# An antibody against the sheet and tail of a MoaD/ThiS protein

The surface we are looking at is a patch of beta sheet, with a short helix at one edge and the C-terminal tail running off another. It belongs to a MoaD/ThiS family protein from a Candidatus Bathyarchaeota archaeon, and the binder covering it was an antibody Fv. Every structure and outcome here was computed, and none was measured.

Target: MENLKVTVRFYASLRERLGVKKVNLQLEEGSSFTSAMEKLAETLGNKADAIFDKLKIKDSVMVSVNNNLVKPSDLTELKLKDGDVIDIMPLPSGG

Starting antibody: VH: QVQLVQSGAEVKKPGASVKVSCKAFGYTTDTIYIHWVRQAPGQGLEWVGWIVPGPPFINYAQKFQGRVTMTRDTSISTAYMELSRLRSDDTAVYYCARSYDDKPRYDIWGQGTMVTVSS VL: DIQMTQSPSSVSASVGDRVTIACRASESKSLSLNWYQQRPGKAPQLLIYAKSNLHSGVPSRFSGSGSGTDFTLTINSLQPEDFATYYCQQVWGYELTFGGGTKLEIK

The two are predicted to dock like this:
């Protein structure tokens, strides 16, 4: 039963590479950030390489949940709630 | 040509707040990051944080967590840095500088804003 | 936080000399390393980005190198306009760190 709605928004060069500004995800109650990202990768198809490397979010990409920047070390433990907004953009100076 | 123009010098008493502005000309895209860097008299450069003037990305140096707030007004391509509970060791020139998401360099700097905190 | 240790803190040199400035990171996690020049009373100016790339308009007498935790800026054949303070800067994760600076003075 999918009863979590999560919006994923893309910024900067990711909009051009992905061809979309946002994706809406329907998830099961209790879904983790990791599960949401797997569903996102499936939804993006071959364009998922803009964000993912071997099923993990690239080091060159940063993530915000509900306007709060989330460090990579915290992502695997993050639980999602209905109505959460995930923002994704390239890391500044990602060298 | 991209240019960053900052607000004028400020003199404050300990315990007050200061808000410095940084207006970007020539660029209004969400591919530009505005960094804030300060320099106390006779001292080196110290990074304060960054903000993107469009999307909701902000990050503060740990030293300033809880005292700094960075905001933006996207309609006028302006970023702001507000520092609260000022102390004498916050006396410094505050610079803004830009970077790109695909070019890891900070090639344009504002002229600097002197903030003096004295009793 | 990555700390950047820059050495020497100051150096005296003459026009025509070769000067090397070192920057050491506390950890080998550098995403990008940049070098800046700052003249008295002026904002810093970018010299070198991504360890070794010259920024547009920077003379070829400037060069950068290094890897891991150890990085250098080299100035060949110093000119009068090169007497300034130099800073390295590193990005690690979501934070940036500057070195303490090296003041290059005329002998």
């Amino acid at each position: 039963m999918e009863n979590l709605k999560v919006t994923v928004r893309f910024y900067a060069s990711l909009r051009e590479r992905l061809g979309v500004k946002k994706v809406n995800l329907q998830l099961e109650e209790g879904s983790s950030f990791t599960s949401a990202m797997e569903k996102l990768a499936e939804t993006l198809g071959n364009k998922a390489d803009a964000i993912f490397d071997k099923l993990k979010i690239k080091d060159s990409v940063m993530v915000s949940v509900n306007n709060n920047l989330v460090k990579p070390s915290d992502l695997t433990e993050l639980k999602l709630k209905d109505g959460d907004v995930i923002d994704i953009m390239p890391l500044p100076s990602g060298g | 040509q991209v240019q960053l123009v900052q607000s004028g010098a400020e003199v404050k008493k300990p315990g007050a707040s200061v808000k410095v502005s940084c207006k970007a000309f020539g660029y209004t895209t969400d591919t530009i990051y505005i960094h804030w860097v300060r320099q106390a008299p006779g001292q080196g450069l110290e990074w304060v944080g960054w903000i993107v003037p469009g999307p909701p990305f902000i990050n503060y140096a740990q030293k300033f967590q809880g005292r700094v707030t960075m905001t933006r007004d996207t309609s006028i391509s302006t970023a702001y840095m507000e520092l609260s509970r000022l102390r004498s060791d916050d006396t410094a020139v505050y610079y803004c500088a830009r970077s790109y998401d695909d070019k890891p360099r900070y090639d344009i700097w504002g002229q600097g804003t002197m903030v003096t905190v004295s009793s | 936080d990555i700390q950047m240790t820059q050495s020497p803190s100051s150096v005296s040199a003459s026009v025509g000399d070769r000067v090397t400035i070192a920057c050491r990171a506390s950890e080998s996690k550098s995403l990008s390393l940049n070098w800046y020049q700052q003249r008295p009373g002026k904002a810093p100016q970018l010299l070198i980005y991504a360890k070794s790339n010259l920024h547009s308009g920077v003379p070829s007498r400037f060069s950068g190198s290094g890897s891991g935790t150890d990085f250098t800026l080299t100035i060949n054949s110093l000119q009068p306009e090169d007497f300034a303070t130099y800073y390295c800067q590193q990005v690690w994760g979501y934070e940036l760190t500057f070195g303490g600076g090296t003041k290059l003075e005329i002998k």

Numbering is sequential along each chain. I will call antibody residues heavy or light; all others are the target's. Each round began from the best design so far and was judged against it, and mutations were kept only when the design ranked higher.

## The helix edge and the tail

Round one put phenylalanine in place of heavy Tyr33, asparagine in place of heavy Pro56 and glutamine in place of heavy Asp101. The tyrosine had hydrogen-bonded to Pro90's backbone, the proline had touched Tyr11, and the aspartate had hydrogen-bonded to Ser13.

The design ranked higher, and all three were kept. In a shifted pose, heavy Phe33 lay against Met89 and Pro92, while heavy Asp102 took over bonding to Ser13. That handover may have offset the lost bonds, though no single mutation can be credited.

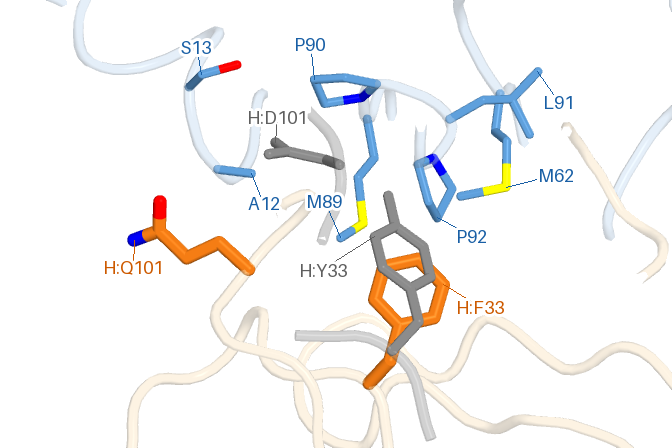
Phenylalanine at heavy 33 and glutamine at heavy 101 near Ser13, Met89 and Pro92, with old side chains gray, new ones orange and target residues blue. The close-ups each come from a single predicted structure, whose polar contacts are dashed; a bond that most other predictions lack is treated as absent in the text.

Round two tried alanine in place of light Ser32, which had touched Gly94, and leucine in place of light Val91, which had grazed Pro92. The ranking hardly moved. Leucine met Pro92 more fully while alanine only brushed Ser93, perhaps an even trade.

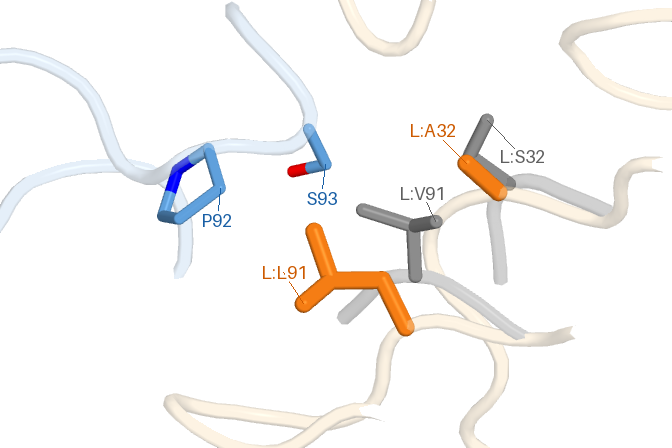
Leucine at light 91 and alanine at light 32 near Pro92 and Ser93, with the old binder laid onto the new pose.

Next came aspartate in place of heavy Thr31, which had rested on Ala12. This ranked higher and was carried forward. The aspartate reached Tyr11, hydrogen-bonded to Ala12's backbone and formed a salt bridge with Arg15. A short acidic side chain apparently suited this positively charged edge.

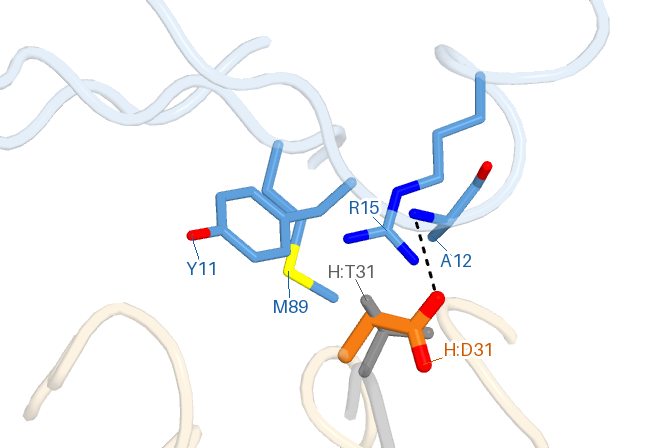
Aspartate at heavy 31 with Tyr11, Ala12 and Arg15.

## The sheet and its borders

Round four put alanine in place of heavy Phe57 and phenylalanine in place of light Tyr94. Heavy Phe57 had spanned Met62, Val63, Ser64, Leu69, Asp87 and Met89; the tyrosine had covered Met62, Leu69 and Leu91.

The pair ranked lower. Light Phe94 kept the same partners, but the alanine reached only Met62, so uncovering the sheet was the likely cost.

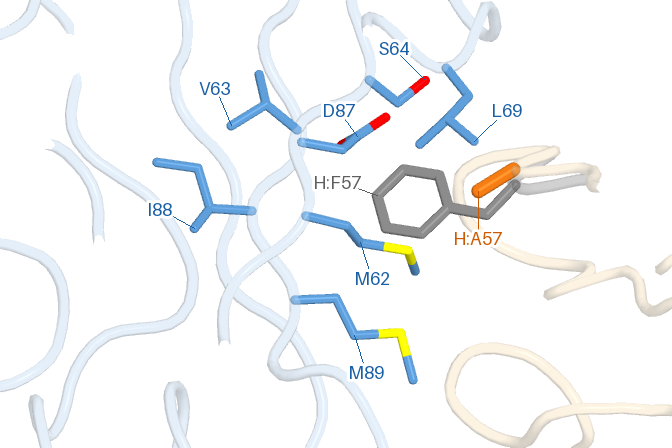
Alanine at heavy 57 with Met62, Ser64 and Met89.

Round five brought methionine in place of heavy Asp30, which had touched Tyr11 and paired with Arg15, and histidine in place of heavy Pro104, which had lain against Pro92 and Ser93. The result ranked lower. Histidine added hydrogen bonds to the tail, but methionine found no lasting contact. Losing the salt bridge may have outweighed the gain.

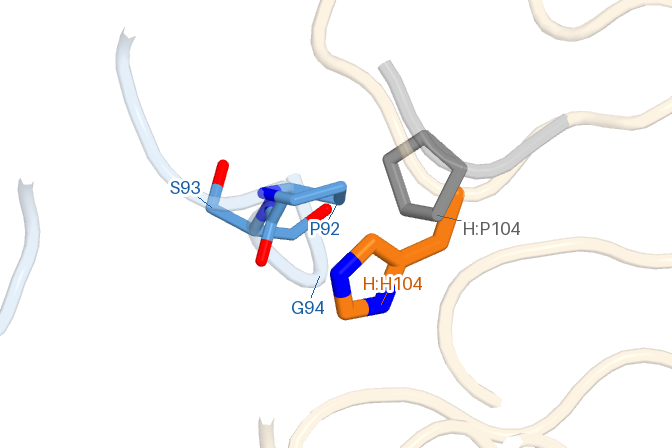
Histidine at heavy 104 with Pro92, Ser93 and Gly94.

Round six combined arginine in place of heavy Asp31, a partner of Arg15; valine in place of the sheet-covering heavy Phe57; and asparagine in place of light Gly93, which had skimmed Leu91.

It ranked far lower. The pose moved, arginine paired with Glu16, and valine reached just Ser64 and Met89. Positive charge near Arg15 and thinner coverage of the sheet could both have contributed.

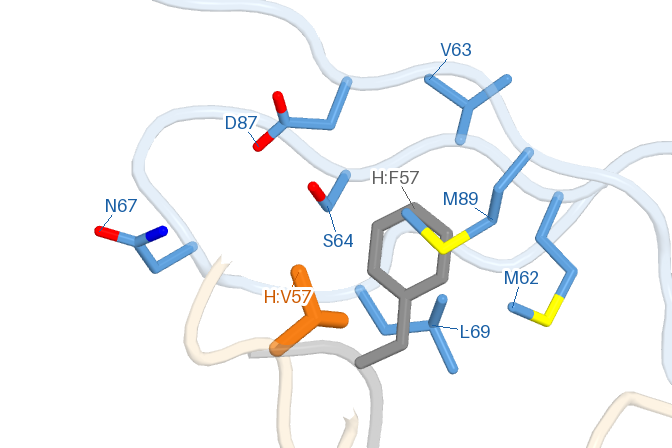
Valine at heavy 57 with Met62, Ser64 and Met89.

In round seven, tryptophan went in place of light Tyr94, the ring against Met62, Leu69 and Leu91. The design ranked about level, so tyrosine stayed. Tryptophan met the same residues, suggesting that either ring could serve this hydrophobic patch.

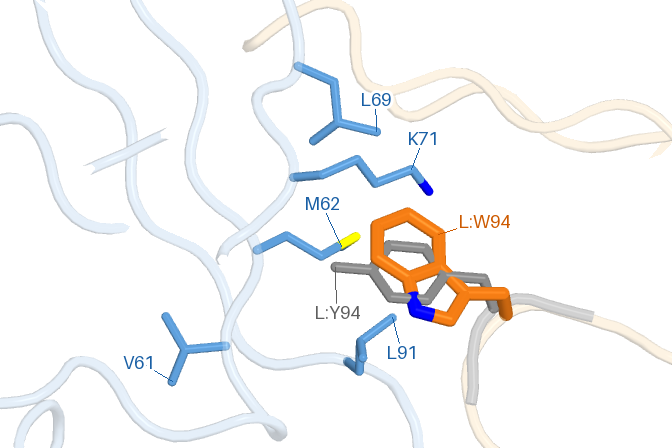
Tryptophan at light 94 with Met62, Leu69 and Leu91.

## Where the sheet meets the tail

Round eight put glutamine in place of heavy Ser99 and tyrosine in place of light Trp92. Neither old residue had touched the target consistently.

This design ranked higher, and both mutations stayed. Glutamine lay against Pro92 and hydrogen-bonded to its backbone, tyrosine brushed Ser93, and light Gly93 gained a backbone-to-backbone bond with Ser93. The pair probably helped by satisfying the tail's exposed peptide groups.

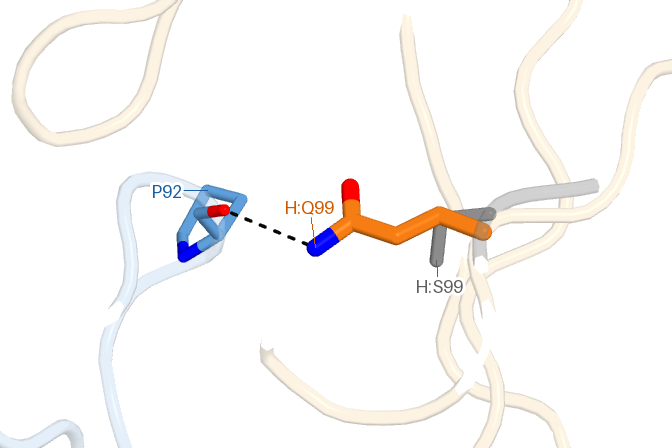
Glutamine at heavy 99 with Pro92.

Round nine tried methionine in place of heavy Phe57, over the sheet, with tryptophan in place of light Tyr94, by then touching Met62 and Leu91. Together they ranked higher and were kept.

Methionine retained all the phenylalanine's partners, tryptophan added Leu69, and heavy Asn56 regained contact with Asn67. A flexible chain may have fitted the sheet more comfortably. Tryptophan alone had changed little, which points toward methionine, but that was in an earlier design.

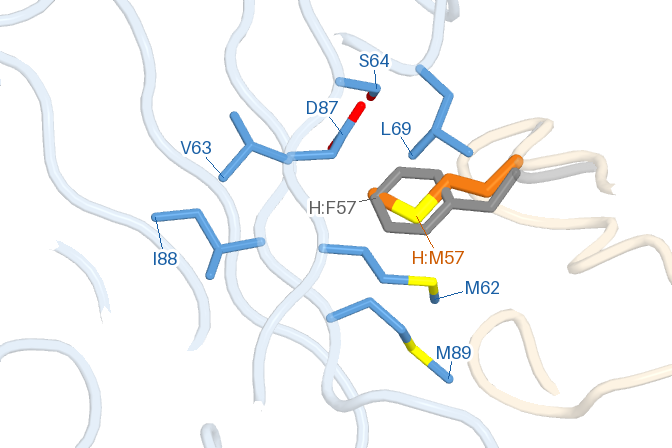
Methionine at heavy 57 with Met62, Leu69, Asp87 and Met89.

Round ten put valine in place of heavy Phe33, valine in place of heavy Asp102 and histidine in place of light Gly93. The ring had touched Met62, Met89 and Pro92; the aspartate had hydrogen-bonded to Ser13, and the glycine to Ser93.

The combination ranked far lower. The antibody could not be placed reliably, leaving no new contacts to explain the result.

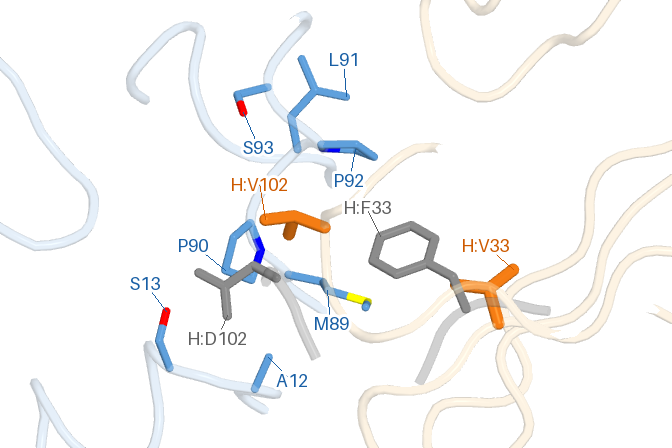
Valines at heavy 33 and 102 with Ser13, Met89 and Pro92.

## Around Tyr11 and Arg15

Round eleven introduced histidine in place of heavy Pro55, which had nestled against Tyr11 and Asp87, its backbone hydrogen-bonded to Asn67. This ranked far lower. Histidine kept only Tyr11, and heavy Asp30 lost both Tyr11 and Arg15, so the disturbance seemed to spread to the neighbouring loop.

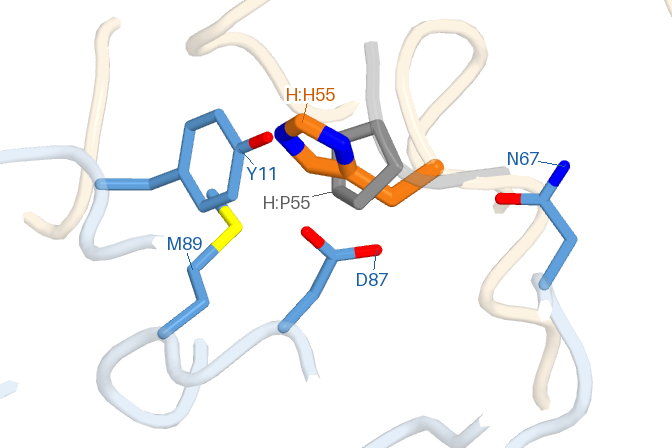
Histidine at heavy 55 with Tyr11, Asn67 and Asp87.

Round twelve tried tyrosine in place of heavy Pro55, in that same niche by Tyr11, Asn67 and Asp87. The design ranked far lower. The new ring touched only Tyr11, and heavy Asp30 again lost its partners. Its bulk may have crowded the site.

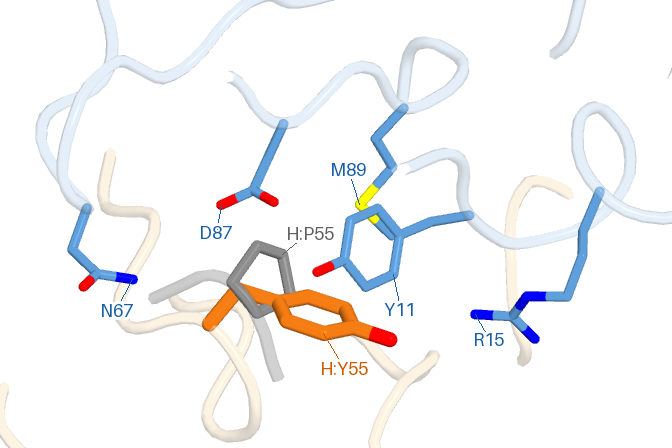
Tyrosine at heavy 55 with Tyr11, Arg15 and Asp87.

Round thirteen paired tryptophan in place of heavy Pro55, beside Tyr11, with valine in place of heavy Tyr106, which had grazed Pro92. They ranked far lower. Tryptophan repeated the other rings' losses, and valine made no lasting contact. Although this round could not separate the two, the series suggested that proline's compactness or rigidity mattered.

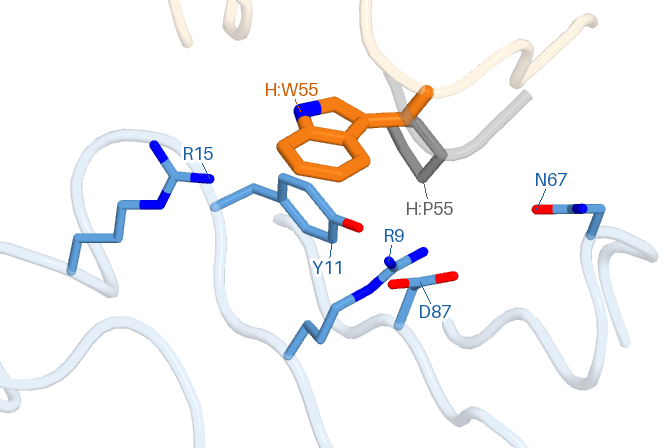
Tryptophan at heavy 55 with Tyr11, Arg15 and Asn67.

## Across the helix, tail and sheet

Round fourteen put valine in place of heavy Asp31, which had bonded to Ala12 and Arg15, and methionine in place of heavy Gln99, which had bonded to Pro92's backbone. The result ranked far lower. In a shifted pose, the replacements still touched Ala12 and Pro92, respectively. Neither side chain could make the old polar bonds, a plausible reason for the drop.

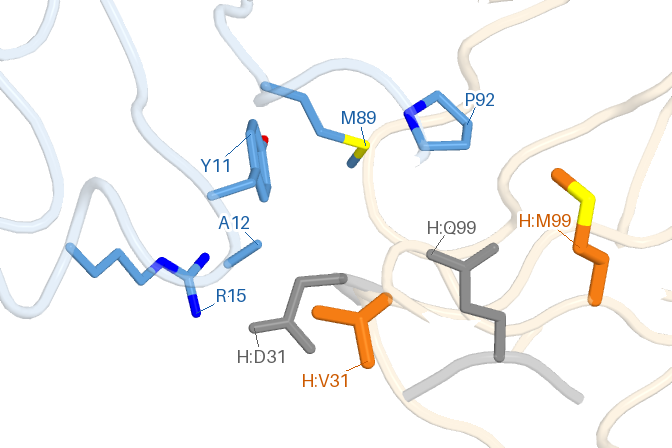
Valine at heavy 31 and methionine at heavy 99 with Ala12, Arg15 and Pro92.

Round fifteen brought serine in place of heavy Pro104, which had rested on Ser93, and asparagine in place of light Tyr92, which had brushed it. These ranked lower. Serine hydrogen-bonded to Ser93's backbone, but heavy Gln99 lost its bond to Pro92 and light Val91 left Ser93. The tail was perhaps less well seated overall.

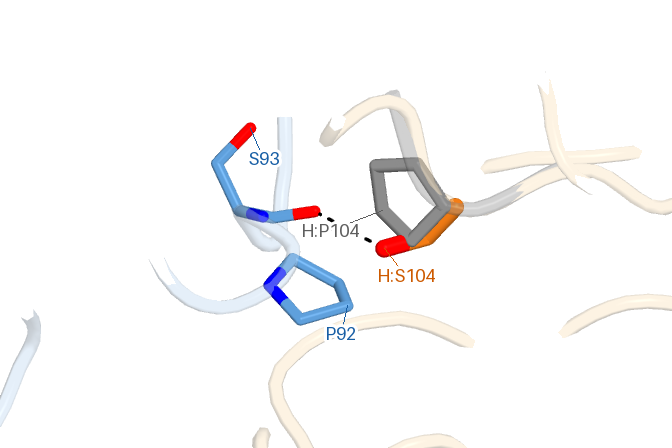
Serine at heavy 104 with Pro92 and Ser93.

Round sixteen put isoleucine in place of heavy His35, which had no regular target partner, and valines in place of heavy Met57 and light Trp94, which together had covered the sheet, Leu69 and Leu91.

The design ranked far lower. Heavy Val57 reached only Leu69 and Met89, and light Val94 merely skimmed the target. Valine, though hydrophobic, was probably too short to cover this surface.

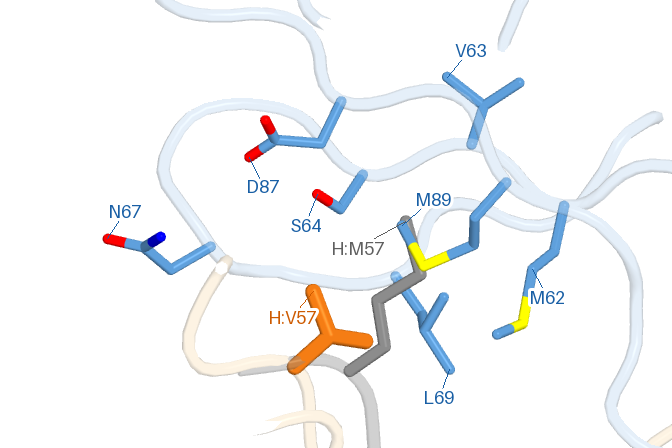
Valine at heavy 57 with Met62, Leu69 and Met89.

## The whole interface

The best design overall came from round nine and ranked far higher than the start, with a confidently predicted interface. It carried heavy Asp31, Phe33, Asn56, Met57, Gln99 and Gln101, plus light Tyr92 and Trp94.

Final antibody: VH: QVQLVQSGAEVKKPGASVKVSCKAFGYTTDDIFIHWVRQAPGQGLEWVGWIVPGPNMINYAQKFQGRVTMTRDTSISTAYMELSRLRSDDTAVYYCARQYQDKPRYDIWGQGTMVTVSS VL: DIQMTQSPSSVSASVGDRVTIACRASESKSLSLNWYQQRPGKAPQLLIYAKSNLHSGVPSRFSGSGSGTDFTLTINSLQPEDFATYYCQQVYGWELTFGGGTKLEIK

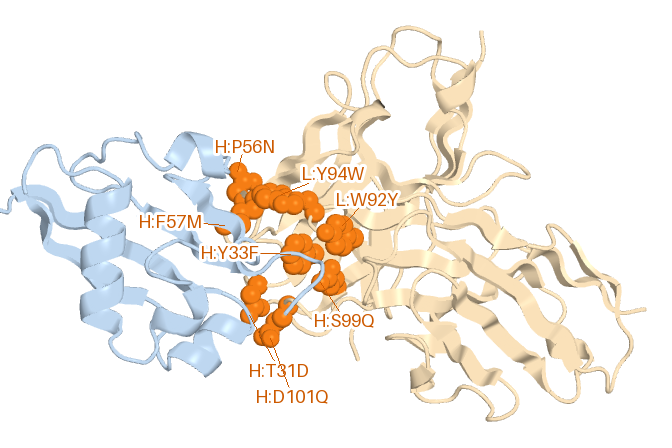
The final complex, with the target pale blue, the binder pale orange and side chains that differ from the start as orange spheres.

So what did this target want? In the centre, the predictions favored substantial hydrophobic side chains: methionine at heavy 57 across the sheet, with aromatic rings at heavy 33, heavy 50 and light 94 around Met62. At the helix, they favored aspartates, at heavy 30 and 31 for Arg15 and at heavy 102 for Ser13. Beside Tyr11, they favored proline at heavy 55. Along the tail, they favored hydrogen bonds from heavy Gln99 and the backbone of light Gly93, with heavy Pro104 alongside.

Single mutations supported the choices at heavy 31 and 55; the rest leaned on combined mutations or modelled contacts. The predictions argued against aromatic rings at heavy 55, short side chains at heavy 57, and giving up the acids that faced Arg15.